# Design review: a nanobody against the DUF4783 domain protein of Fibrella aquatilis

The target is a DUF4783 domain-containing protein from Fibrella aquatilis, and the binder is a nanobody of 113 residues. Residues of both are numbered sequentially along the chains shown.

Target sequence: MLLITLPSLTLDNDINVLIISSVKAGKAAPLATYFDKQIELKIDALQVDYTTVSARQAELILGTFFRKYPPYRFEYIYKGGSGNLLYRTGSYYTGEDHYQVYVLMHRRADKRVVIHSLQFRKA

Starting nanobody sequence: DVQLQASGGGSVQAGGSLRLSCVASQNLSRFNLVGWYRQVPGSQRERVALIAVELIEYAGSVEGRFTISRDNAKNSIYLQMNNLKPEDSAVYYCRAMTRYSYWGQGTQVTVSS

Modelled complex:
Amino acid sequence: MLLITLPSLTLDNDINVLIISSVKAGKAAPLATYFDKQIELKIDALQVDYTTVSARQAELILGTFFRKYPPYRFEYIYKGGSGNLLYRTGSYYTGEDHYQVYVLMHRRADKRVVIHSLQFRKA
Amino acid sequence: DVQLQASGGGSVQAGGSLRLSCVASQNLSRFNLVGWYRQVPGSQRERVALIAVELIEYAGSVEGRFTISRDNAKNSIYLQMNNLKPEDSAVYYCRAMTRYSYWGQGTQVTVSS
């Protein structure tokens, strides 16, 4: 039986660190550099539910959310994926509210990972 | 485009220290993620340390021995490597990333027994 060594995915994991750090810091701009050209954006606190929104508009809206509902804690709960799709969930705490955060990403042919959907659902 | 120039590698005995530097040709503050990676011939490049926004992470094999830092005023990224071991021998590459990744040319670190 041959032992097959899979390629390292260390570079894929770097975007996870950036997502966590951007959300913990409440900073939309670093996170927005990984948005696809258009993304799905849902933010319950702002009554935002856009199936498609430009990366720039999503950054502005997300910045507004972070300023109005600043985070004091954010923790990833689960990460998974299938093929080129990567899915992450976490818990976002602000004031006395709690949001479940959903991040859907896909790996492009050039191996870059981009954010396709970002959702903050009131828990 | 940005260019990254890595330096500070060399030969050292086990237990010794080295400090790697990486100078960026552009304002370093525009990069959301900076890091150091290493590669031995025949292997894939592996992460050693990174700074992403306000978060710092290290590979388990170097935690407690290596310290990454950045100085945006000097457009520089540093890696302080203490208590070096032979398994730390590699070419070390700096990285700066926004939407795209930019890599330094590498600097050789050789740790002898």
């Amino acid at each position: 039986m041959l032992l097959i060594t899979l390629p390292s995915l260390t570079l894929d994991n770097d975007i996870n660190v950036l997502i966590i750090s951007s959300v913990k810091a409440g900073k939309a701009a670093p996170l927005a550099t990984y948005f696809d050209k258009q993304i799905e954006l849902k933010i319950d606190a702002l009554q935002v539910d856009y199936t498609t929104v430009s990366a720039r508009q999503a950054e502005l809206i997300l910045g507004t959310f972070f300023r109005k509902y600043p985070p004091y804690r954010f923790e990833y709960i689960y990460k998974g994926g299938s093929g080129n799709l990567l899915y992450r969930t976490g818990s976002y705490y602000t004031g006395e509210d709690h949001y479940q955060v959903y991040v859907l990403m896909h790996r492009r042919a050039d191996k870059r990972v981009v954010i396709h959907s970002l959702q903050f659902r009131k828990a | 485009d940005v260019q990254l120039q890595a330096s500070g590698g060399g030969s050292v005995q086990a237990g010794g220290s080295l400090r790697l530097s990486c100078v960026a040709s552009q304002n370093l503050s525009r990069f959301n993620l900076v890091g150091w990676y290493r590669q031995v011939p025949g292997s894939q490049r592996e992460r050693v340390a990174l700074i992403a926004v306000e978060l710092i992470e290290y590979a388990g094999s170097v935690e407690g021995r290596f310290t990454i830092s950045r100085d945006n005023a000097k457009n520089s990224i540093y890696l302080q490597m203490n208590n070096l071991k032979p398994e730390d021998s590699a070419v070390y590459y700096c990285r700066a990333m926004t939407r795209y990744s930019y890599w330094g040319q590498g600097t050789q670190v050789t740790v002898s027994s």

Structures and binding outcomes alike were computed by models; nothing was measured.

The site is mostly helical. Target Asp14, Val17, Leu18 and Ser21 lie along one stretch, with Lys24 and Lys27 further on, and Pro30, Thr33 and Tyr34 beyond. Arg112 sits apart, on a strand. The surface therefore offers an acidic spot at Asp14, a greasy patch around Val17 and Leu18, and basic residues towards the other side.

In the starting model, the binder's Arg95 and framework Arg47 formed salt bridges with target Asp14, and framework Tyr37 hydrogen-bonded to it. Leu33, Leu50 and Leu55 covered the helix. Glu54 paired with target Lys27, and Tyr100 lay against target Arg112. Each trial below altered the best design so far, called the template, and only a predicted improvement replaced it.

## Trial 1: arginine 95 to lysine

Arg95 sits in CDR3, where its positive side chain formed a salt bridge with target Asp14. The mutation kept the charge but exchanged the broad guanidinium group for a slimmer amine.

Arginine 95 to lysine — predicted call: better, by a large margin. The variant became the template.

Lys95 kept the salt bridge in the model. Nearby, Met97 moved its packing from target Tyr34 to Asp14, and Ala52 lost its contact with Leu18. The slimmer side chain may have let the loop settle more closely around the acidic spot, though the contacts alone do not prove it.

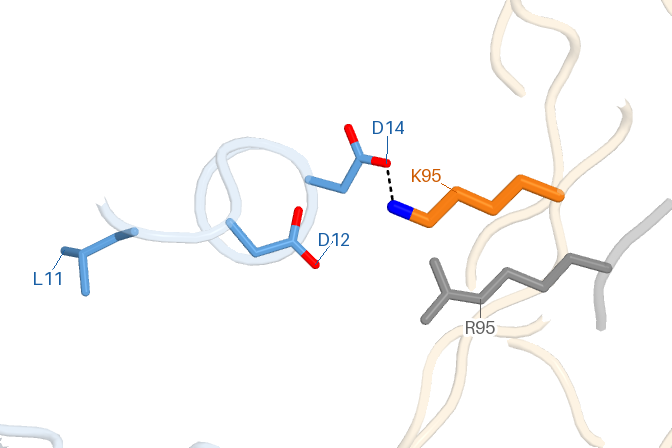
Arginine 95 to lysine near target Leu11, Asp12 and Asp14, with the old side chain in gray, the new one in orange and the target's residues in blue. Only one of the repeated predictions is pictured each time, with dashes for its possible hydrogen bonds; only those that persist from model to model count as bonds in the text.

## Trial 2: leucine 50 to valine and leucine 55 to methionine

Both positions are in CDR2. Leu50 packed on target Val17, and Leu55 packed on Ser21 and Lys24. Valine is smaller than leucine, while methionine is longer and more flexible.

Record for leucine 50 to valine with leucine 55 to methionine. Predicted outcome: large gain of affinity. The pair was carried forward together.

Val50 kept only marginal contact with Val17, whereas Met55 reached Ile20 as well as Ser21. Around them, Asn32 gained a hydrogen bond to target Tyr34, Leu33 gained packing on Leu18, and Tyr37 packed on Asp14. Methionine's flexible, greasy chain probably suited the helix, but the two changes were not separated here.

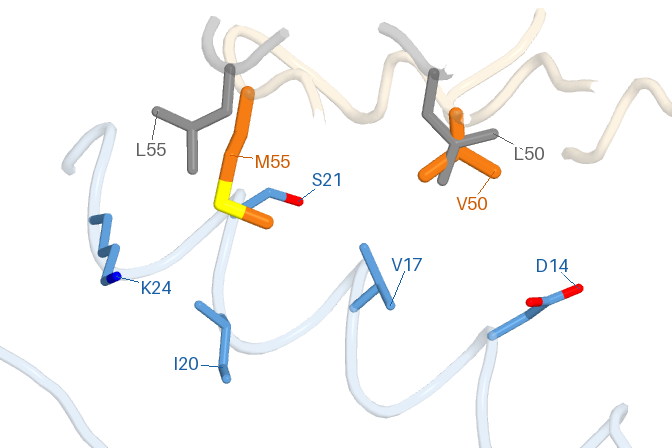
Leucine 55 to methionine and leucine 50 to valine, shown with target Asp14, Val17, Ile20, Ser21 and Lys24.

## Trial 3: glutamate 54 to aspartate

Glu54, in CDR2, made a salt bridge with target Lys27. Aspartate carries the same charge on a side chain one carbon shorter.

Glutamate 54 to aspartate vs. the template (predicted binding): a tie, near enough. The template kept glutamate.

Asp54 still formed the salt bridge with Lys27. The negative charge seems to matter more here than the exact length of the side chain.

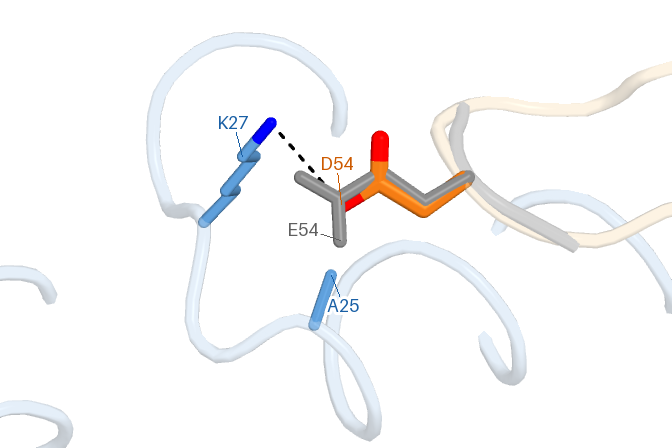
Glutamate 54 to aspartate, shown with target Ala25 and Lys27.

## Trial 4: leucine 33 to tryptophan

Leu33, in CDR1, packed on target Asp14 and Leu18 near the middle of the site. Tryptophan put a much larger aromatic side chain in its place.

The predicted outcome of leucine 33 to tryptophan for engagement of the target was a loss. The template stood.

Trp33 covered more of the helix, touching Val17 in addition to Asp14 and Leu18. Yet Asn32 lost its hydrogen bonds to Thr33 and Tyr34, and Met97 lost its packing on Tyr34. The likely reason is bulk: the larger ring gained surface but seems to have disturbed its neighbors.

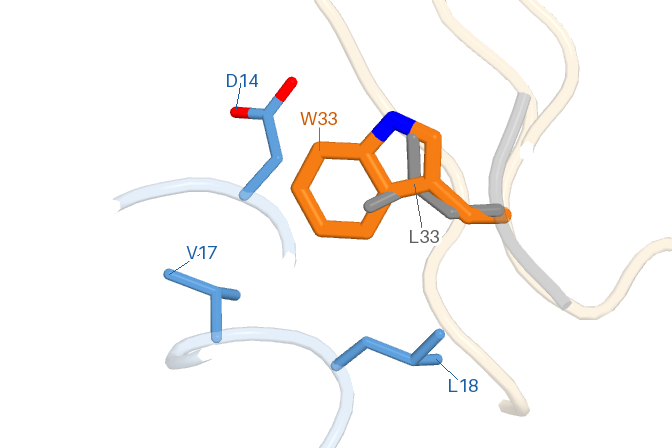
Leucine 33 to tryptophan, shown with target Asp14, Val17 and Leu18.

## Trial 5: threonine 98 to lysine

Thr98 sits in CDR3, and its backbone, rather than its side chain, hydrogen-bonded to target Tyr34. The mutation introduced a long, positively charged side chain.

Threonine 98 to lysine — predicted call: better. Lysine 98 entered the template.

The backbone hydrogen bond to Tyr34 remained. Glu54 gained packing on target Ala25, while Met97 lost its contact with Tyr34. No new contact by the lysine side chain itself appeared, so the modelled contacts do not explain the gain.

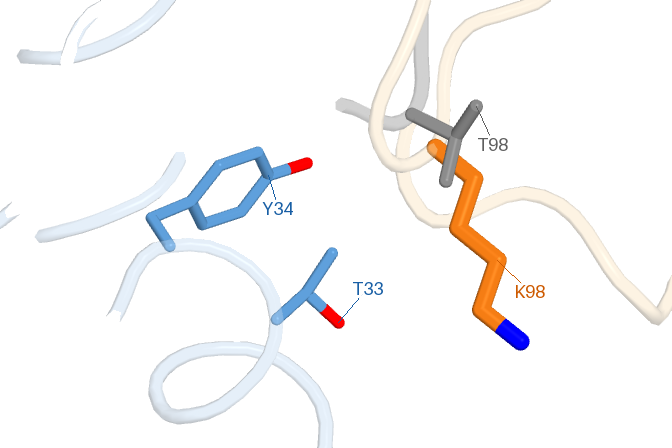
Threonine 98 to lysine, shown with target Thr33 and Tyr34.

## Trial 6: glutamate 54 to phenylalanine and tyrosine 100 to valine

Glu54 now packed on target Ala25 as well as holding its salt bridge with Lys27. Tyr100, in CDR3, packed on target Arg112. One mutation replaced an acid with a neutral aromatic ring; the other replaced an aromatic ring with a small aliphatic side chain.

Record for glutamate 54 to phenylalanine with tyrosine 100 to valine. Predicted outcome: large loss of affinity. Neither change was kept.

Phe54 still packed on Ala25 but could not pair with Lys27, and Val100 made no lasting contact with the target. The lost charge pairing and the lost ring contact are both plausible causes, and this trial cannot divide the blame.

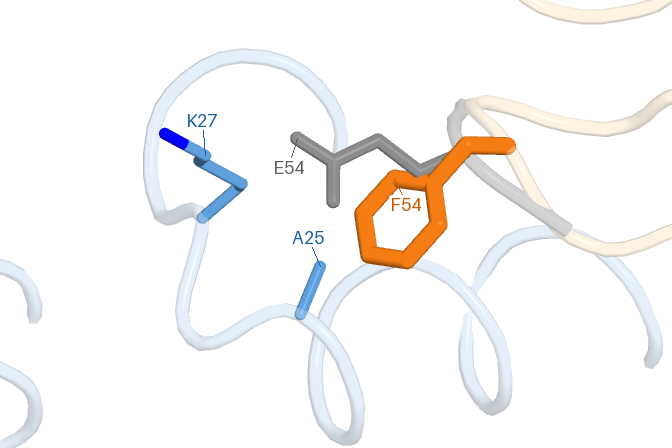
Glutamate 54 to phenylalanine, shown with target Ala25 and Lys27.

## Trial 7: valine 53 to leucine and arginine 99 to isoleucine

Val53, in CDR2, packed on target Ser21 and Pro30. Arg99, in CDR3, packed on target Arg112 despite the like charges. The pair enlarged one greasy side chain and removed the charge from the other position.

Valine 53 to leucine with arginine 99 to isoleucine vs. the template (predicted binding): advantage to the template, which was retained.

Leu53 added Ser22 to its contacts, and Ile99 still packed on Arg112. But Asn32 lost its packing on Pro30 and its hydrogen bond to Thr33, and Glu54 lost Ala25. The extra bulk at 53 may have pushed neighbors aside, though either mutation could be responsible.

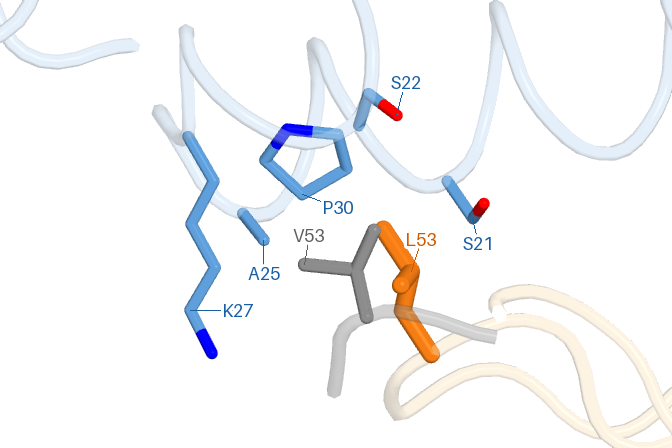
Valine 53 to leucine, shown with target Ser21, Ser22, Ala25, Lys27 and Pro30.

## Trial 8: leucine 33 to serine

Leu33 was again the residue changed, with its packing on target Asp14 and Leu18. Serine is small and polar.

The predicted outcome of leucine 33 to serine for engagement of the target was a large loss. Leucine stayed.

Ser33 kept some contact with Leu18 but lost Asp14. Lys95 gained a hydrogen bond to the backbone of target Asp12, and Trp103 packed on the same residue, without rescuing the prediction. Serine probably offers too little greasy surface for this spot.

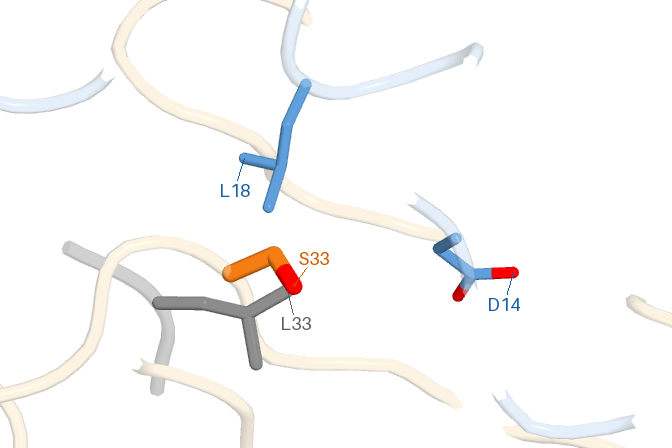
Leucine 33 to serine, shown with target Asp14 and Leu18.

## Trial 9: leucine 33 to arginine and tyrosine 100 to isoleucine

Leu33 packed on Asp14 and Leu18 of the target, and Tyr100 on Arg112. The mutations put a long, charged side chain at 33 and an aliphatic one at 100.

Leucine 33 to arginine with tyrosine 100 to isoleucine — predicted call: worse, by a large margin. The template was unchanged.

The model could not place this variant reliably, so no new contacts can be read from it. A charge facing Leu18 is a poor match on general grounds, but the loss of the tyrosine ring may have contributed too.

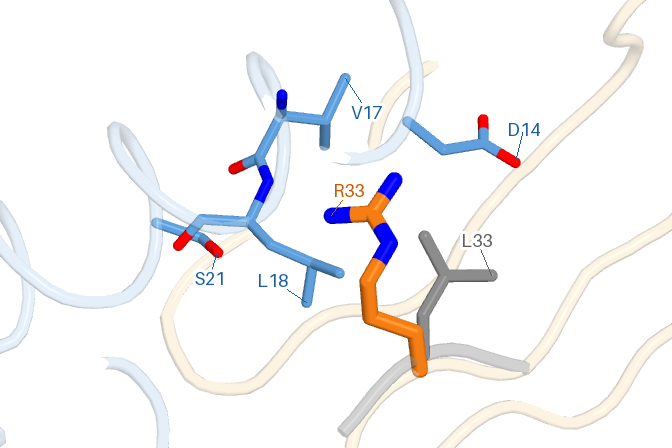
Leucine 33 to arginine, with the variant laid onto the earlier design's pose, near target Asp14, Val17, Leu18 and Ser21.

## Trial 10: arginine 99 to phenylalanine

Arg99 packed on target Arg112, with two positive charges close together. Phenylalanine removed the binder's charge and supplied an aromatic ring.

Record for arginine 99 to phenylalanine. Predicted outcome: loss of affinity. Arginine remained in the template.

Phe99 packed on Arg112 and also on Thr33. The local contacts thus looked at least as full as before, and they do not explain the decline. Relieving the apparent charge clash was not enough to help.

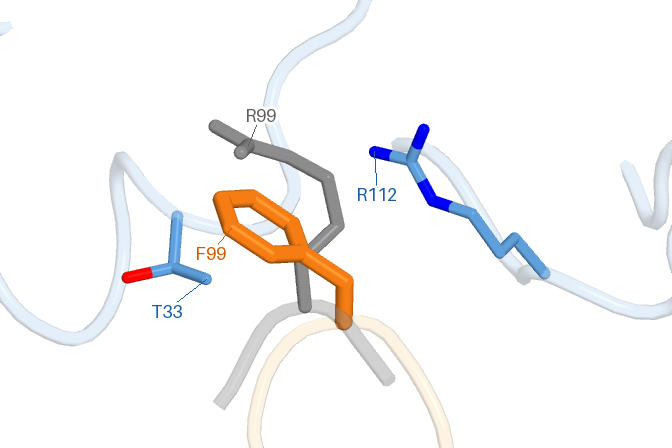
Arginine 99 to phenylalanine, shown with target Thr33 and Arg112.

## Trial 11: methionine 55 to valine

Met55 packed on target Ile20 and Ser21. Valine is shorter and branched, though still greasy.

Methionine 55 to valine vs. the template (predicted binding): advantage to the template, so methionine stayed.

Val55 kept Ser21 but lost Ile20, and Glu54 lost its packing on Ala25. Val53 gained contacts with Ser22 and Lys27, and Lys98 gained one with Thr33. The shorter side chain's lost reach is the likeliest cause.

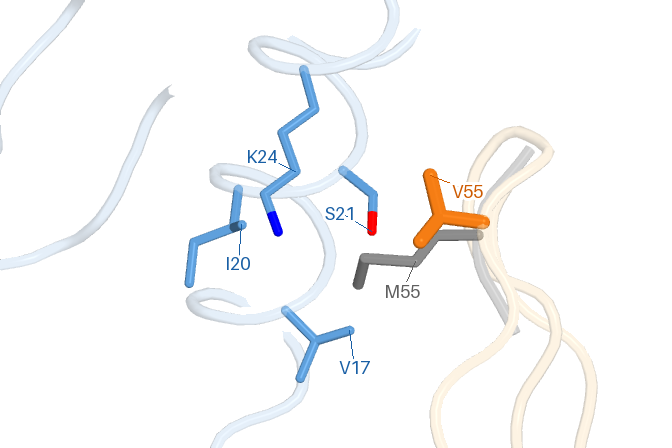
Methionine 55 to valine, shown with target Val17, Ile20, Ser21 and Lys24.

## Trial 12: valine 50 to alanine and arginine 99 to lysine

Val50 only grazed target Val17, while Arg99 packed on Arg112. The pair trimmed the first side chain and swapped one positive charge for another at the second.

The predicted outcome of valine 50 to alanine with arginine 99 to lysine for engagement of the target was essentially no change. The template was kept.

Ala50 made no lasting contact, and Lys99 packed on Arg112 with like charges still close. Position 50 had little contact to lose, which fits the result.

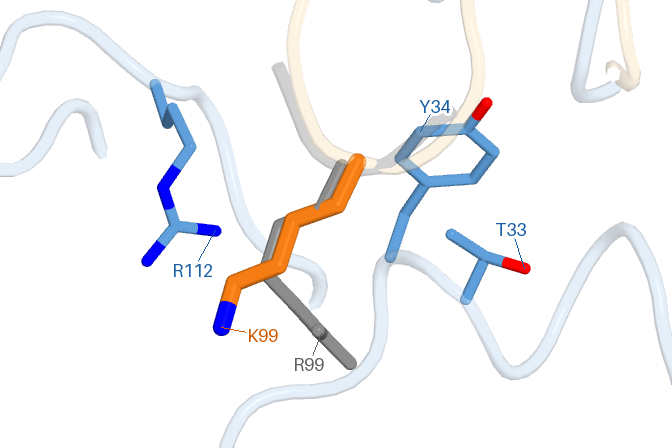
Arginine 99 to lysine, shown with target Thr33, Tyr34 and Arg112.

## Trial 13: methionine 97 to histidine

Met97, in CDR3, packed on target Leu18. Histidine exchanged its flexible, greasy chain for a more polar ring.

Methionine 97 to histidine — predicted call: no real difference. Methionine was retained.

His97 packed on Tyr34 instead of Leu18. One contact appears to have made up for the other, possibly through the pairing of two aromatic rings.

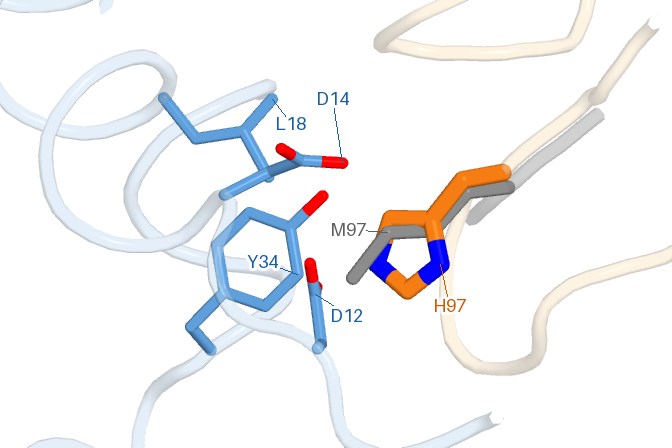
Methionine 97 to histidine, shown with target Asp12, Asp14, Leu18 and Tyr34.

## Trial 14: glutamate 57 to glutamine and arginine 99 to lysine

Glu57, at the far end of CDR2, made only marginal contact with target Val17; Arg99 packed on Arg112. Glutamine removed a negative charge at nearly constant size, and lysine preserved the positive one.

Record for glutamate 57 to glutamine with arginine 99 to lysine. Predicted outcome: about no change in affinity. The template stayed in place.

Gln57 still only brushed Val17, and Lys99 kept its packing and its like-charge neighbor. Glu54 also packed on Lys27. With both contacts preserved, a flat result is unsurprising.

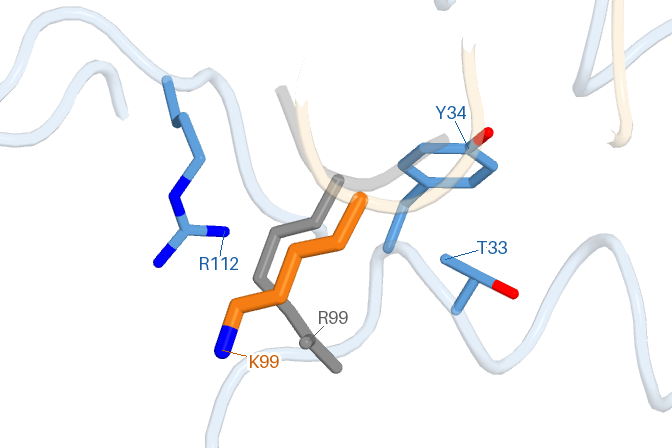
Arginine 99 to lysine in the pairing with glutamine 57, shown with target Thr33, Tyr34 and Arg112.

## Trial 15: glutamate 57 to valine and tyrosine 100 to proline

Glu57 had its slight contact with Val17, and Tyr100 its packing on Arg112. Valine made position 57 greasy, while proline replaced the aromatic ring with a small, rigid residue.

Glutamate 57 to valine with tyrosine 100 to proline vs. the template (predicted binding): large advantage to the template. Both mutations were dropped.

The whole pose shifted. Val57 still touched Val17 only lightly, and Pro100 made no lasting contact. Asn32 lost its hydrogen bond to Tyr34, and Leu33 lost Leu18. Proline's rigidity may have reshaped the loop, but the pair leaves this unproven.

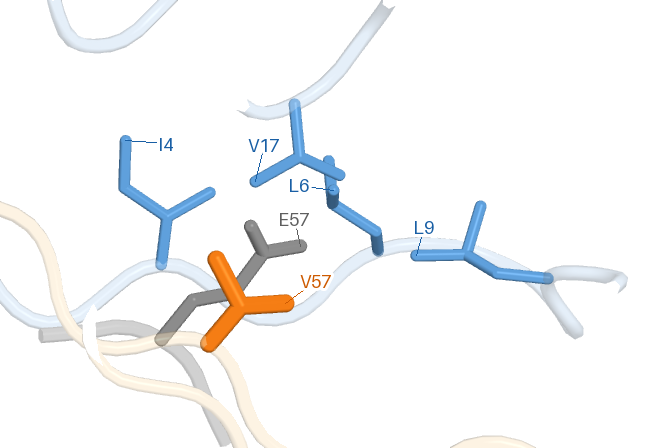
Glutamate 57 to valine, shown with target Ile4, Leu6, Leu9 and Val17.

## Trial 16: asparagine 32 to methionine

Asn32, in CDR1, packed on target Pro30 and hydrogen-bonded to Thr33 and Tyr34. Methionine is greasy and cannot replace those polar interactions.

The predicted outcome of asparagine 32 to methionine for engagement of the target was a large loss. Asparagine remained.

Met32 packed on Leu18 and Pro30, and Lys98 gained packing on Thr33, but both of residue 32's hydrogen bonds were gone. Their loss is the probable reason.

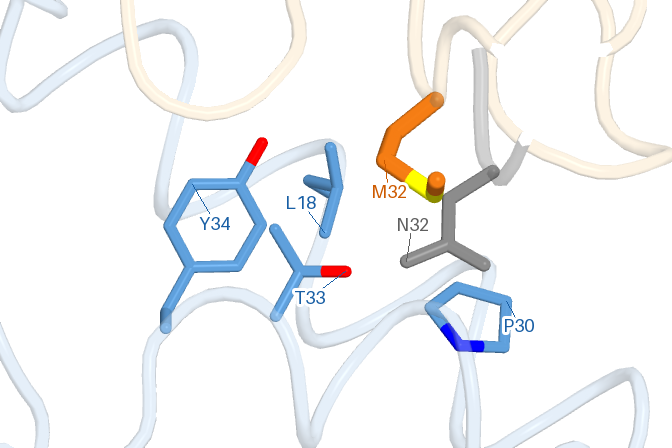
Asparagine 32 to methionine, shown with target Leu18, Pro30, Thr33 and Tyr34.

## Trial 17: alanine 52 to asparagine and lysine 95 to tyrosine

Ala52, in CDR2, hydrogen-bonded through its backbone to target Ser21, while Lys95 held its salt bridge with Asp14. The pair enlarged a tiny residue and replaced a positive charge with a neutral ring.

Alanine 52 to asparagine with lysine 95 to tyrosine — predicted call: worse, by a large margin. The template was unchanged.

No reliable arrangement emerged from the model, so the new contacts are unknown. Tyrosine cannot supply the lysine's charge opposite Asp14, a likely handicap, but asparagine 52 may share the blame.

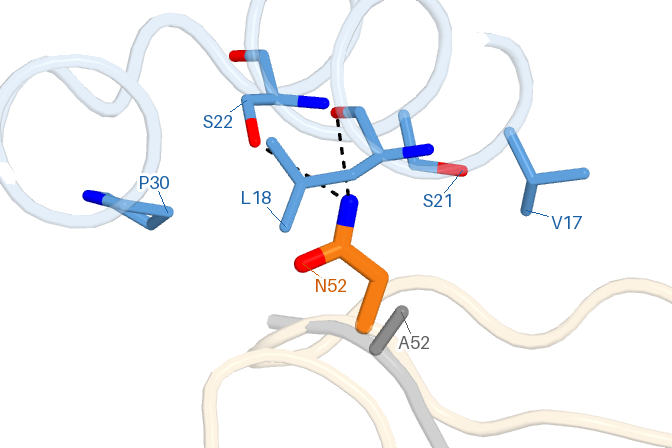
Alanine 52 to asparagine, shown with target Val17, Leu18, Ser21, Ser22 and Pro30.

## Trial 18: tyrosine 100 to phenylalanine

Tyr100 packed on target Arg112. Phenylalanine kept the aromatic ring and removed only the hydroxyl.

Record for tyrosine 100 to phenylalanine. Predicted outcome: no appreciable change in affinity. Tyrosine stayed in the template.

Phe100 packed on Arg112 just as tyrosine had. The ring seems to do the work, with the hydroxyl dispensable.

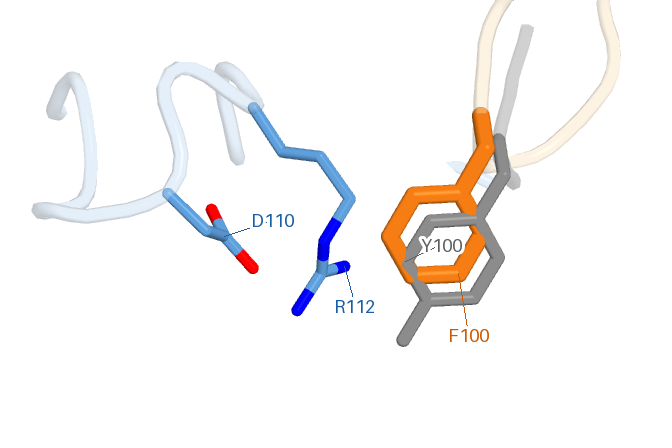
Tyrosine 100 to phenylalanine, shown with target Asp110 and Arg112.

## The final design and what this target wants

The best design was the template from trial 5, carrying valine 50, methionine 55, lysine 95 and lysine 98. It was predicted to bind far better than the start.

Final nanobody sequence: DVQLQASGGGSVQAGGSLRLSCVASQNLSRFNLVGWYRQVPGSQRERVAVIAVEMIEYAGSVEGRFTISRDNAKNSIYLQMNNLKPEDSAVYYCKAMKRYSYWGQGTQVTVSS

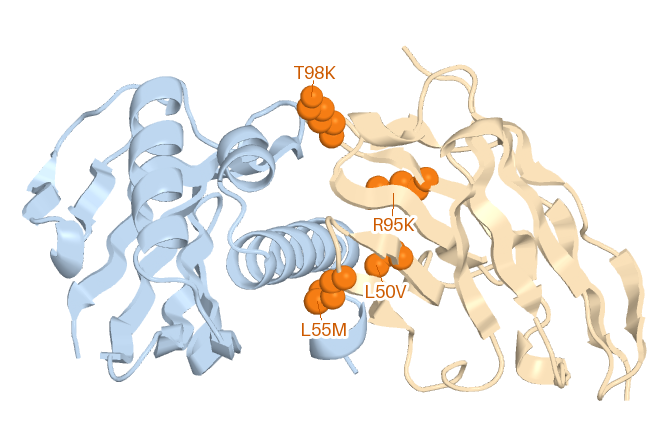
The whole final complex, with the target in pale blue, the binder in pale orange and the side chains that differ from the start as orange spheres.

The predictions favor a positive charge at position 95 facing target Asp14, with lysine preferred to arginine. Position 33 favors leucine: tryptophan was predicted worse and serine far worse, while arginine failed only in a pair. Position 32 favors asparagine, whose hydrogen bonds to Thr33 and Tyr34 a greasy residue could not replace.

Position 55 favors methionine's reach over valine. Position 54 accepts either acid opposite Lys27; losing the charge looks risky, although that was seen only alongside a change at 100. Position 100 wants an aromatic ring against Arg112. Tyrosine and phenylalanine tied, and valine, isoleucine and proline all appeared in pairs with large predicted losses.

Lysine is favored at 98 for reasons the contacts leave open. Position 99 tolerated lysine in two pairs, but phenylalanine was predicted worse, so removing its charge is not an obvious remedy. Positions 50 and 97 look forgiving, as does 57 towards glutamine. Positions 52 and 53 were changed only in losing pairs and remain unresolved.

Above all, the predictions advise against putting bulk or polarity at 33, giving up the charge at 95 or trading away the hydrogen bonds at 32 for more greasy contact.